# Mutating a minibinder against an Activator of Hsp90 ATPase-like protein

The target was an Activator of Hsp90 ATPase-like protein from Salinicoccus.

Target sequence: MNTEYSTNEYNAYQKLEIDINATTEDIFYFFGTTEGSKKWFPELTFEDEPRPEKLFFEKGDGTHDHLYILDYAEPRRLMFTWDPGDVSLEVHDIDEDNVRVTFEERMPLAFKGIVKDFTGWYFQIENLKHIAETGELKEMDEEAFQTLEKKVREKLGR

Starting binder sequence: MDFEEFLEELFEDSELFERFVKELEELYEEITEEFFPDNGGDTFFGDDDDDDDDDDSDEYELVLDLVRLIRYVIHKLKREYRRYIRRRRRR

Predicted structure:
Amino acid sequence: MNTEYSTNEYNAYQKLEIDINATTEDIFYFFGTTEGSKKWFPELTFEDEPRPEKLFFEKGDGTHDHLYILDYAEPRRLMFTWDPGDVSLEVHDIDEDNVRVTFEERMPLAFKGIVKDFTGWYFQIENLKHIAETGELKEMDEEAFQTLEKKVREKLGR
Amino acid sequence: MDFEEFLEELFEDSELFERFVKELEELYEEITEEFFPDNGGDTFFGDDDDDDDDDDSDEYELVLDLVRLIRYVIHKLKREYRRYIRRRRRR
């Protein structure tokens, strides 16, 4: 997976690029529909499919949030609010059986949780690749998480 | 004035549009700077250590709703502006 980290005066950014042995339709099924997203990100539900404008996000305490979908361009692009910033996924064809997925996350610098949130999304995107290619998820490895968290912190100068 | 009339006036002047969007972006940044340092920095990926919600949190939820709404409005305006510009080129 290729990673890029940057900041400006107001925001921190994470950009991830990953190549996946899958079709565009398979990848969009996983990140752009309720049925598909439940297989790798079970907290998400798309409201008013097939033309959703909001996501329903189930928190672990029995409460939920509504997130705004900022862009929904089937079969290529999803962007939504992710507190207190936003995230996006976009699919680009490599060939008929392979795609490149670009994930971008933007967080205001004032948010103390930036490093942990960027780190979590890295592993979430790895799981998107894993489920699309194999049908299985990886369990979170705490040492791998802590190792990447240190690297992300160093790259952002936090 | 209705919302469609407001949008037409805003979109007819690209300098006004850019300035309006910039003011919304500055408001978003002011709100996040003023309110987010105090929330502890919990994220979906990092709040597993809390036994209870630490925030008492009607005010925090209102700030989150406002932040989400401002981002939505900015993004929607930019999308609608691009559509407006494309339509004018056809005429």

All structures were predicted, and each effect came from comparing modelled interfaces rather than from measurement.

## Round 1: Y72→L

Y72→L left predicted binding essentially unchanged, so the starting design remained the reference, the best design so far. In binder helix 3, tyrosine had packed against target Y68 and L70, whereas leucine found no steady partner. That packing seemed dispensable here.

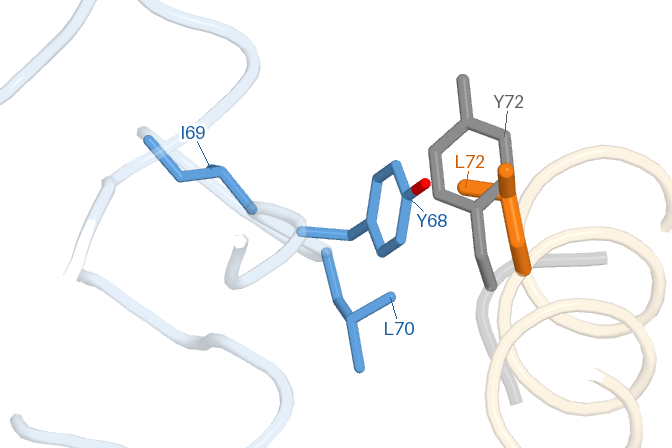
Y72→L beside target Y68, I69 and L70, with the old side chain gray, the new one orange and target residues blue. Only one of the repeated predictions is pictured each time, with dashes for its possible hydrogen bonds; the text counts only contacts that most of the models share.

## Round 2: P37→A + T43→P

With P37→A + T43→P, predicted affinity fell, and the pair was discarded. P37, in binder helix 2, had no steady target contact, while loop residue T43 lay against target F111, G113 and D117. The variant could not be placed confidently. Proline may have constrained the loop, but neither mutation was tested alone.

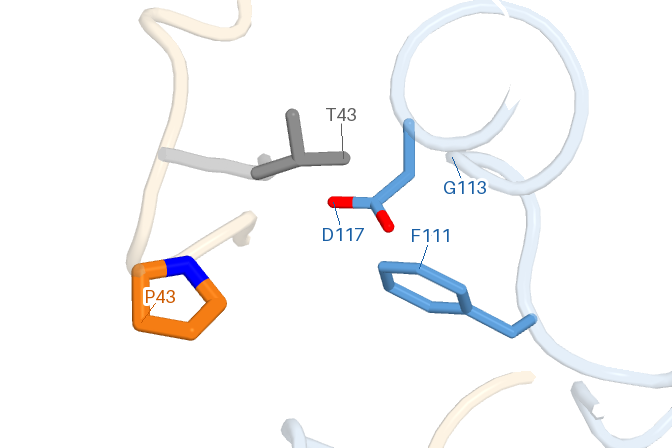
T43→P, laid onto the reference pose, with target F111, G113 and D117.

## Round 3: F45→Y

F45→Y scored below the reference and was dropped. The binder's loop phenylalanine had packed against target D117, G120 and W121; with tyrosine, no reliable binding geometry emerged. The two differ by only a hydroxyl, suggesting that this site had little tolerance for extra length or polarity.

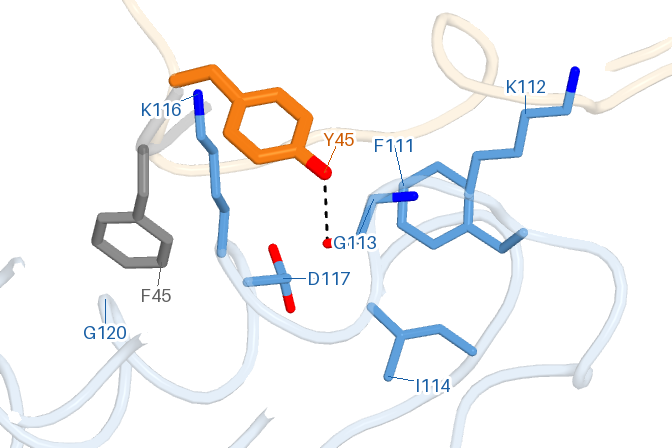
F45→Y among target residues including F111, K116, D117 and G120.

## Round 4: N39→E + D42→S

Predicted binding was reduced by N39→E + D42→S, and neither was kept. Both binder loop residues had only grazed target F111, yet the variant's placement became uncertain. Such faint contacts did not explain the loss, though a change in loop shape might.

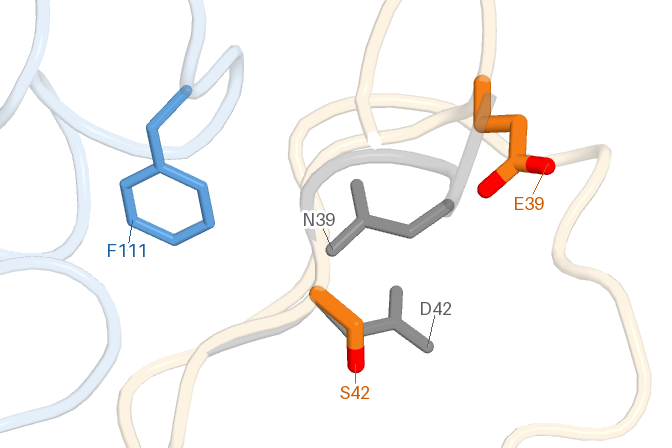
N39→E and D42→S near target F111.

## Round 5: T43→H

The modelled interface deteriorated with T43→H, which was rejected. Threonine had fitted against target F111, G113 and D117, but histidine left the binder without a dependable pose. A bulky ring may have been hard to accommodate where the compact threonine sat.

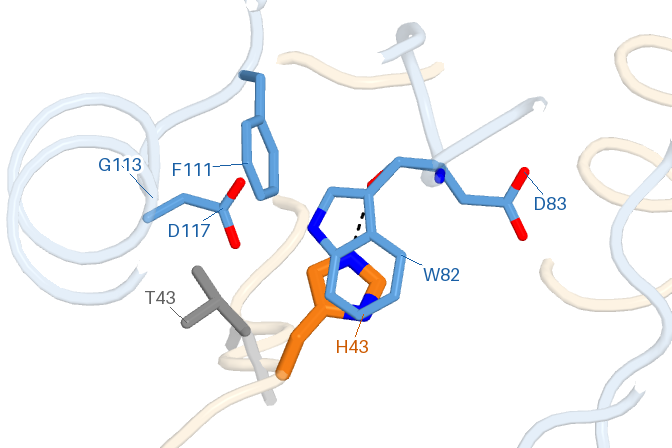
T43→H with target W82, D83, F111, G113 and D117.

## Round 6: T43→V + R79→H

T43→V + R79→H lowered predicted affinity, and the reference stood. R79, in binder helix 3, had merely brushed target L70, and the variant's pose was uncertain. Valine resembles threonine in shape but lacks its hydroxyl, so polarity near target D117 may have mattered, although R79→H could also have contributed.

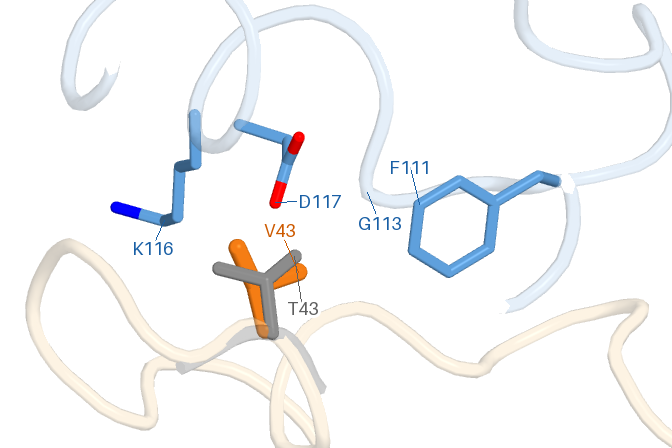
T43→V with target F111, G113, K116 and D117.

## Round 7: F45→E

F45→E reduced predicted binding and was set aside. The ring that had rested on target G120 and W121 was gone, and the binder could not be positioned reliably. Glutamate would also bring negative charge near target D117. Together with the tyrosine result, this suggested a preference for a nonpolar ring.

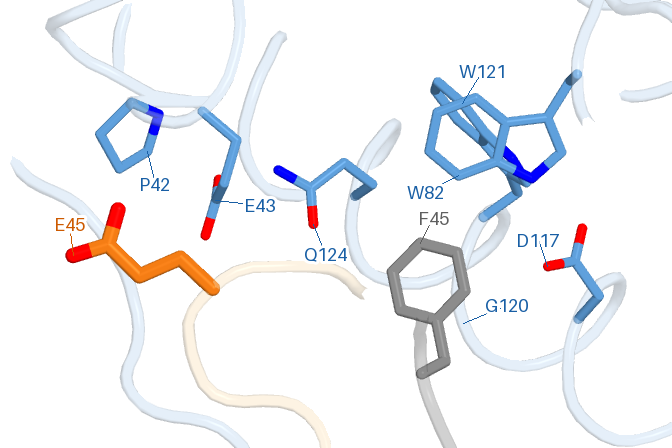
F45→E, laid onto the reference pose, with target residues including D117, G120, W121 and Q124.

## Round 8: G46→A + R79→A

The G46→A + R79→A variant scored below the reference and went no further. Binder loop residue G46 had lightly touched target K116, as R79 had target L70. No trustworthy pose emerged, and these marginal contacts did not reveal which mutation mattered or why.

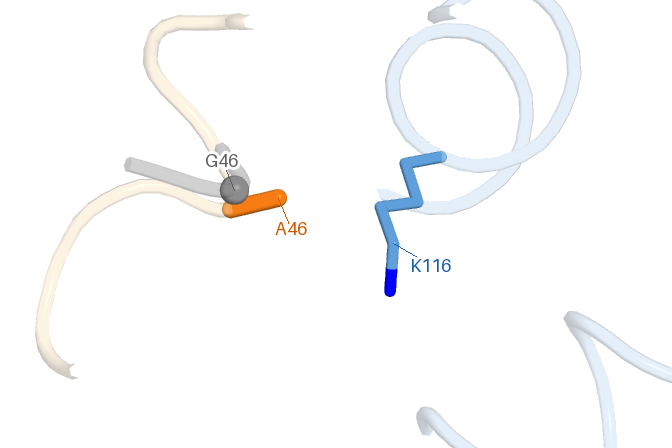
G46→A beside target K116.

## Round 9: T32→V

Predicted affinity rose sharply with T32→V, which became the reference. Both side chains packed against target P108 from binder helix 2, but replacing a hydroxyl with a methyl probably suited the nonpolar proline ring better. Valine also tends to suit a helix slightly better than threonine.

Elsewhere, binder F36 gained packing against target A110, binder L69 met target Y68, and binder Y72 formed a hydrogen bond to target E53. The small substitution may thus have settled both helices.

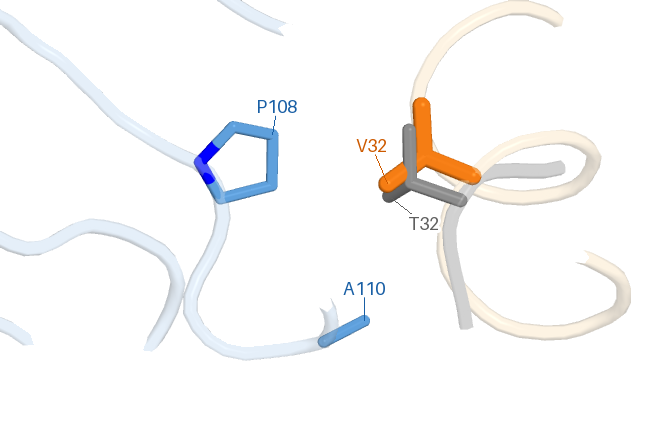
T32→V with target P108 and A110.

## Round 10: L64→P + H75→S

L64→P + H75→S greatly reduced predicted binding and was discarded. In binder helix 3, L64 had packed against target D83, and H75 against target L70 and M79. The variant had no reliable pose. Proline could have disrupted the helix, while serine offered much less packing surface; their effects were not separated.

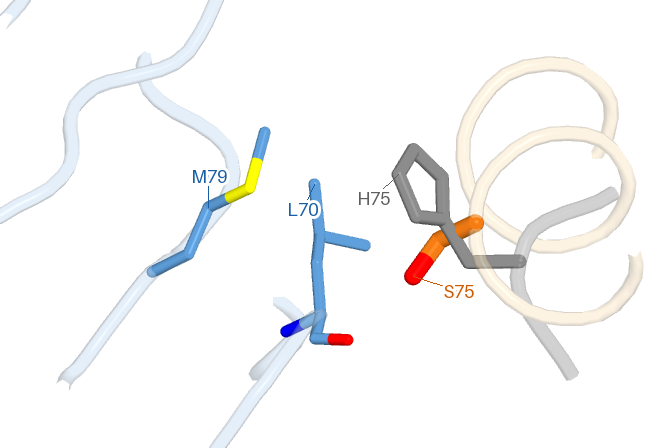
H75→S with target L70 and M79.

## Round 11: P37→S + R71→W

The modelled interface improved with P37→S + R71→W, and both were carried forward. Binder S37 retained the backbone hydrogen bond to target K112 that proline made in the reference, but lost its packing against target A110.

In helix 3, binder R71 had formed a salt bridge with target D86 while lying near the positive target R106. Tryptophan instead hydrogen-bonded to D86 and packed against R106. Replacing repulsion with packing plausibly helped, although the gain belonged to the pair.

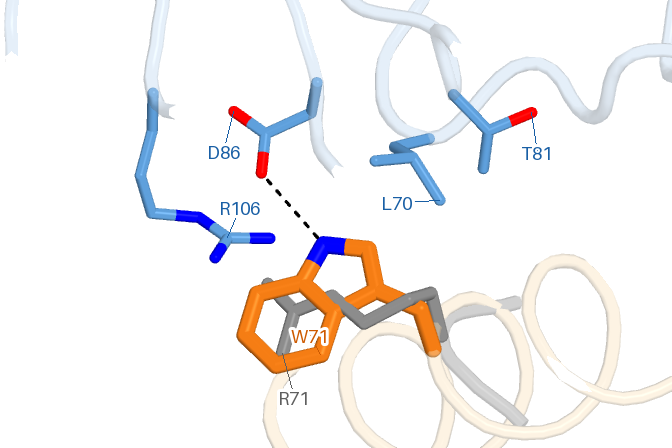
R71→W with target L70, T81, D86 and R106.

## Round 12: F36→H + L64→A

F36→H + L64→A scored about level with the reference and was not adopted. In binder helix 2, histidine preserved phenylalanine's packing against target P84 and F111. Alanine hardly reached target D83, while binder E33 gained packing against target A110. Neither original side chain appeared essential.

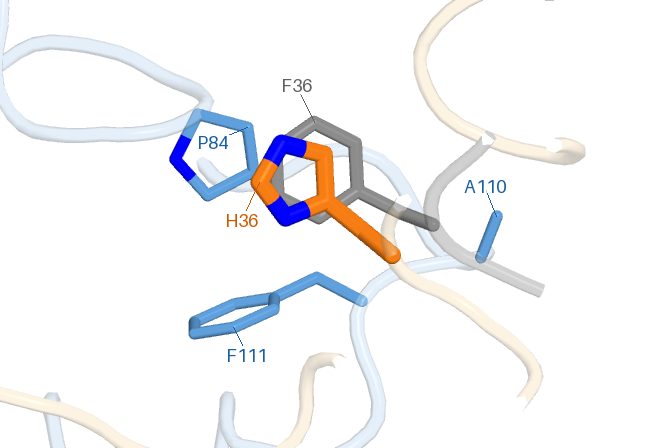
F36→H with target P84, A110 and F111.

## Round 13: E29→Y + E61→R

E29→Y + E61→R raised predicted affinity and gave a new reference. In binder helix 2, E29 had packed against target Y10. Tyrosine kept that contact and added packing and a hydrogen bond with target N11, a good match for a ring with a polar tip.

In helix 3, binder R61 escaped glutamate's repulsion from target D65, but exchanged a salt bridge with target K59 for another like-charge approach. Binder R68 also traded its salt bridge with target D83 for a hydrogen bond to that residue's backbone, and gained packing against target T81. Tyrosine offered the clearer rationale, but its contribution was not isolated.

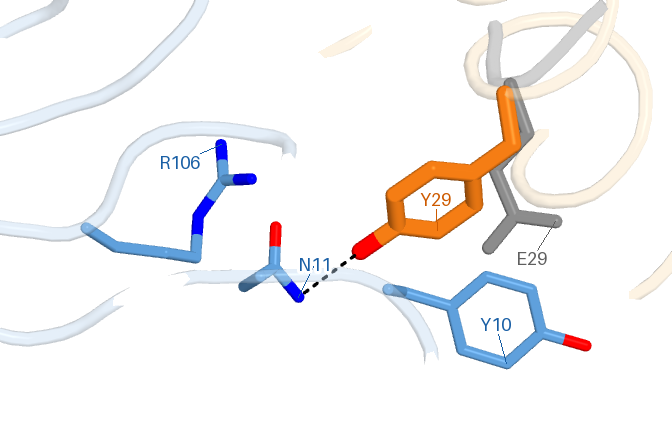
E29→Y with target Y10, N11 and R106.

## Round 14: G46→A + L64→K

Predicted binding was about the same with G46→A + L64→K, so the reference was retained. Binder A46 skimmed target K116, as glycine had. Lysine gave up leucine's packing against target D83 and P84 for a salt bridge with target D65, but approached the positive target K59. These effects may have cancelled.

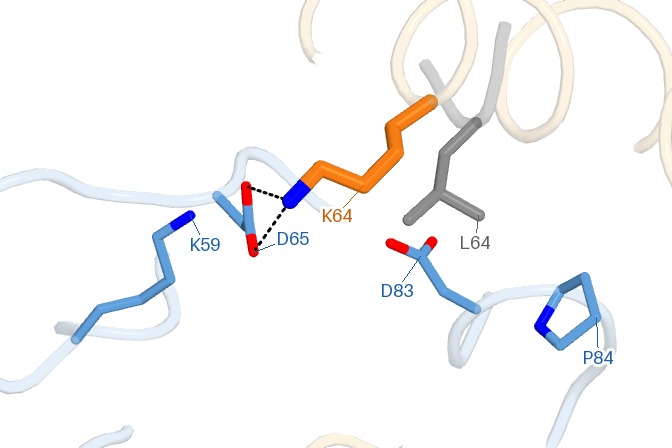
L64→K with target K59, D65, D83 and P84.

## Round 15: E9→K + D38→N

E9→K + D38→N left predicted affinity roughly unchanged and was not kept. Position 9, in binder helix 1, made no steady target contact in either form, and position 38, in helix 2, only grazed target K112. A new salt bridge between binder K76 and target E53 brought no evident net benefit.

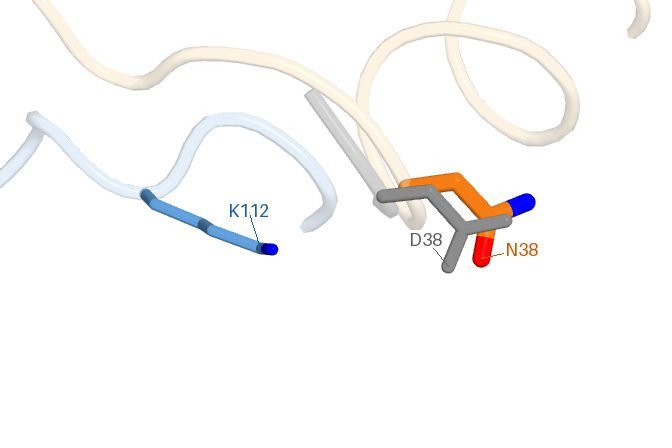
D38→N beside target K112.

## Round 16: R68→T + W71→Y

With R68→T + W71→Y, the modelled interface deteriorated, and both were rejected. Binder T68 still packed against target Y68 and T81 and hydrogen-bonded to target D83, but lost arginine's salt bridge with target D65 and its packing against target L67.

Binder Y71 hydrogen-bonded to both target D86 and R106, while binder L64 and V67 lost their packing against target P84. The losses may have outweighed the new bonds, though neither mutation could be blamed alone.

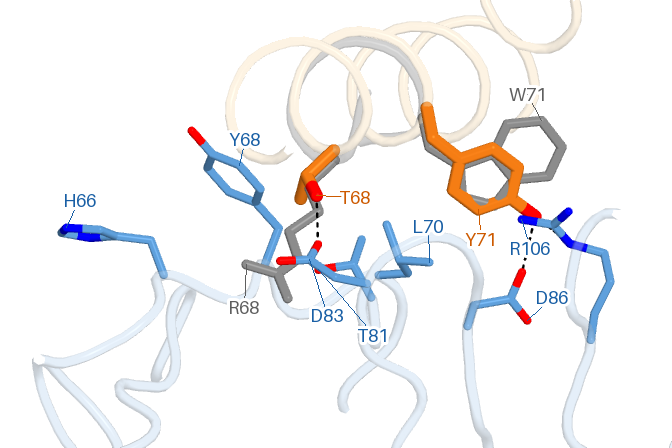
R68→T and W71→Y with target residues including Y68, T81, D83, D86 and R106.

## Round 17: R79→K

R79→K scored much like the reference, which stayed in place. Binder R79 had by now hydrogen-bonded to the backbone of target L70; lysine formed a salt bridge with target D71 instead. Either long, positive side chain apparently suited this spot.

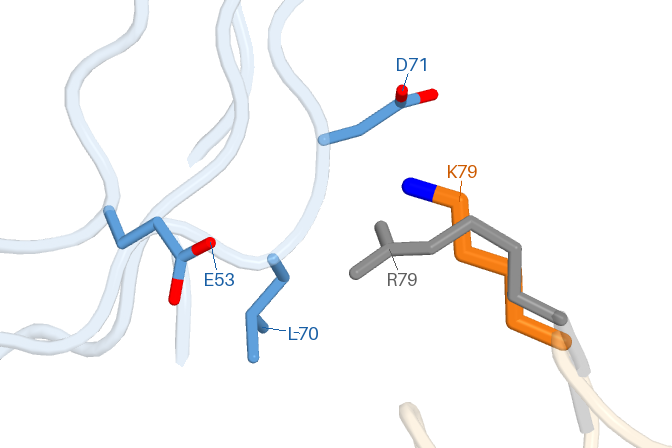
R79→K with target E53, L70 and D71.

## Round 18: F36→L + N39→E

F36→L + N39→E made little difference to predicted binding and was not adopted. Binder L36 kept the packing against target P84 and added a backbone hydrogen bond with target K112, against which the previously unengaged position 39 now packed. Losses elsewhere, including binder F44 against target F41 and E43, may have offset these gains.

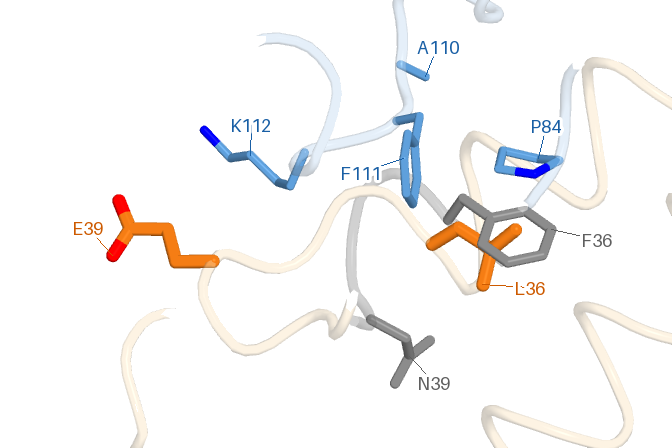
F36→L and N39→E with target P84, A110, F111 and K112.

## The final design

The best design was the reference from round 13, carrying E29→Y + T32→V + P37→S + E61→R + R71→W. It scored far above the starting design, and its interface was predicted with confidence.

Final binder sequence: MDFEEFLEELFEDSELFERFVKELEELYYEIVEEFFSDNGGDTFFGDDDDDDDDDDSDEYRLVLDLVRLIWYVIHKLKREYRRYIRRRRRR

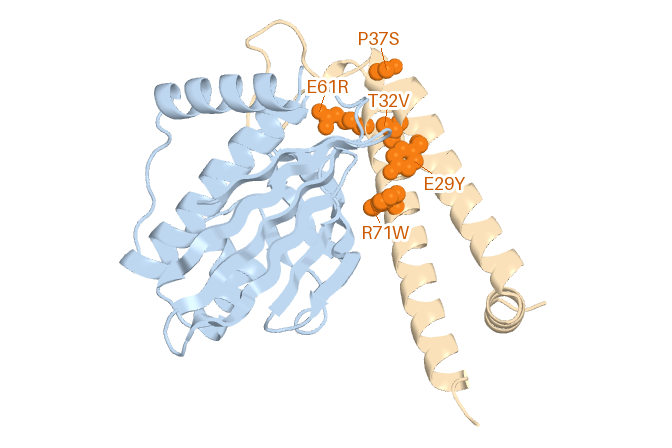
The final complex, with the target pale blue, the binder pale orange and the side chains that differ from the start as orange spheres.

## What the target wants from a binder

In binder helix 2, the predictions favored a compact nonpolar side chain at 32 against target P108, the only gain traced to a single mutation. They also favored Y29 against target Y10 and N11, and helix 3 residue W71 between target D86 and R106, each as part of a pair.

In the binder loop, they favored keeping the small, polar T43, which ended up hydrogen-bonded to target D83 and D117, and the nonpolar F45 against target G120 and W121. Binder Y28 and F44 also carried contacts, around target P84 and W82 respectively, but were never varied. In helix 3, the long, positive R68 near target D65 and H75 against target L70 and M79 looked worth preserving, on evidence from paired mutations.

Binder positions 36, 64, 72 and 79 tolerated some substitutions. The predictions argued against bulk at 43, polar groups at 45 and, less certainly, proline at 43 or within helix 3.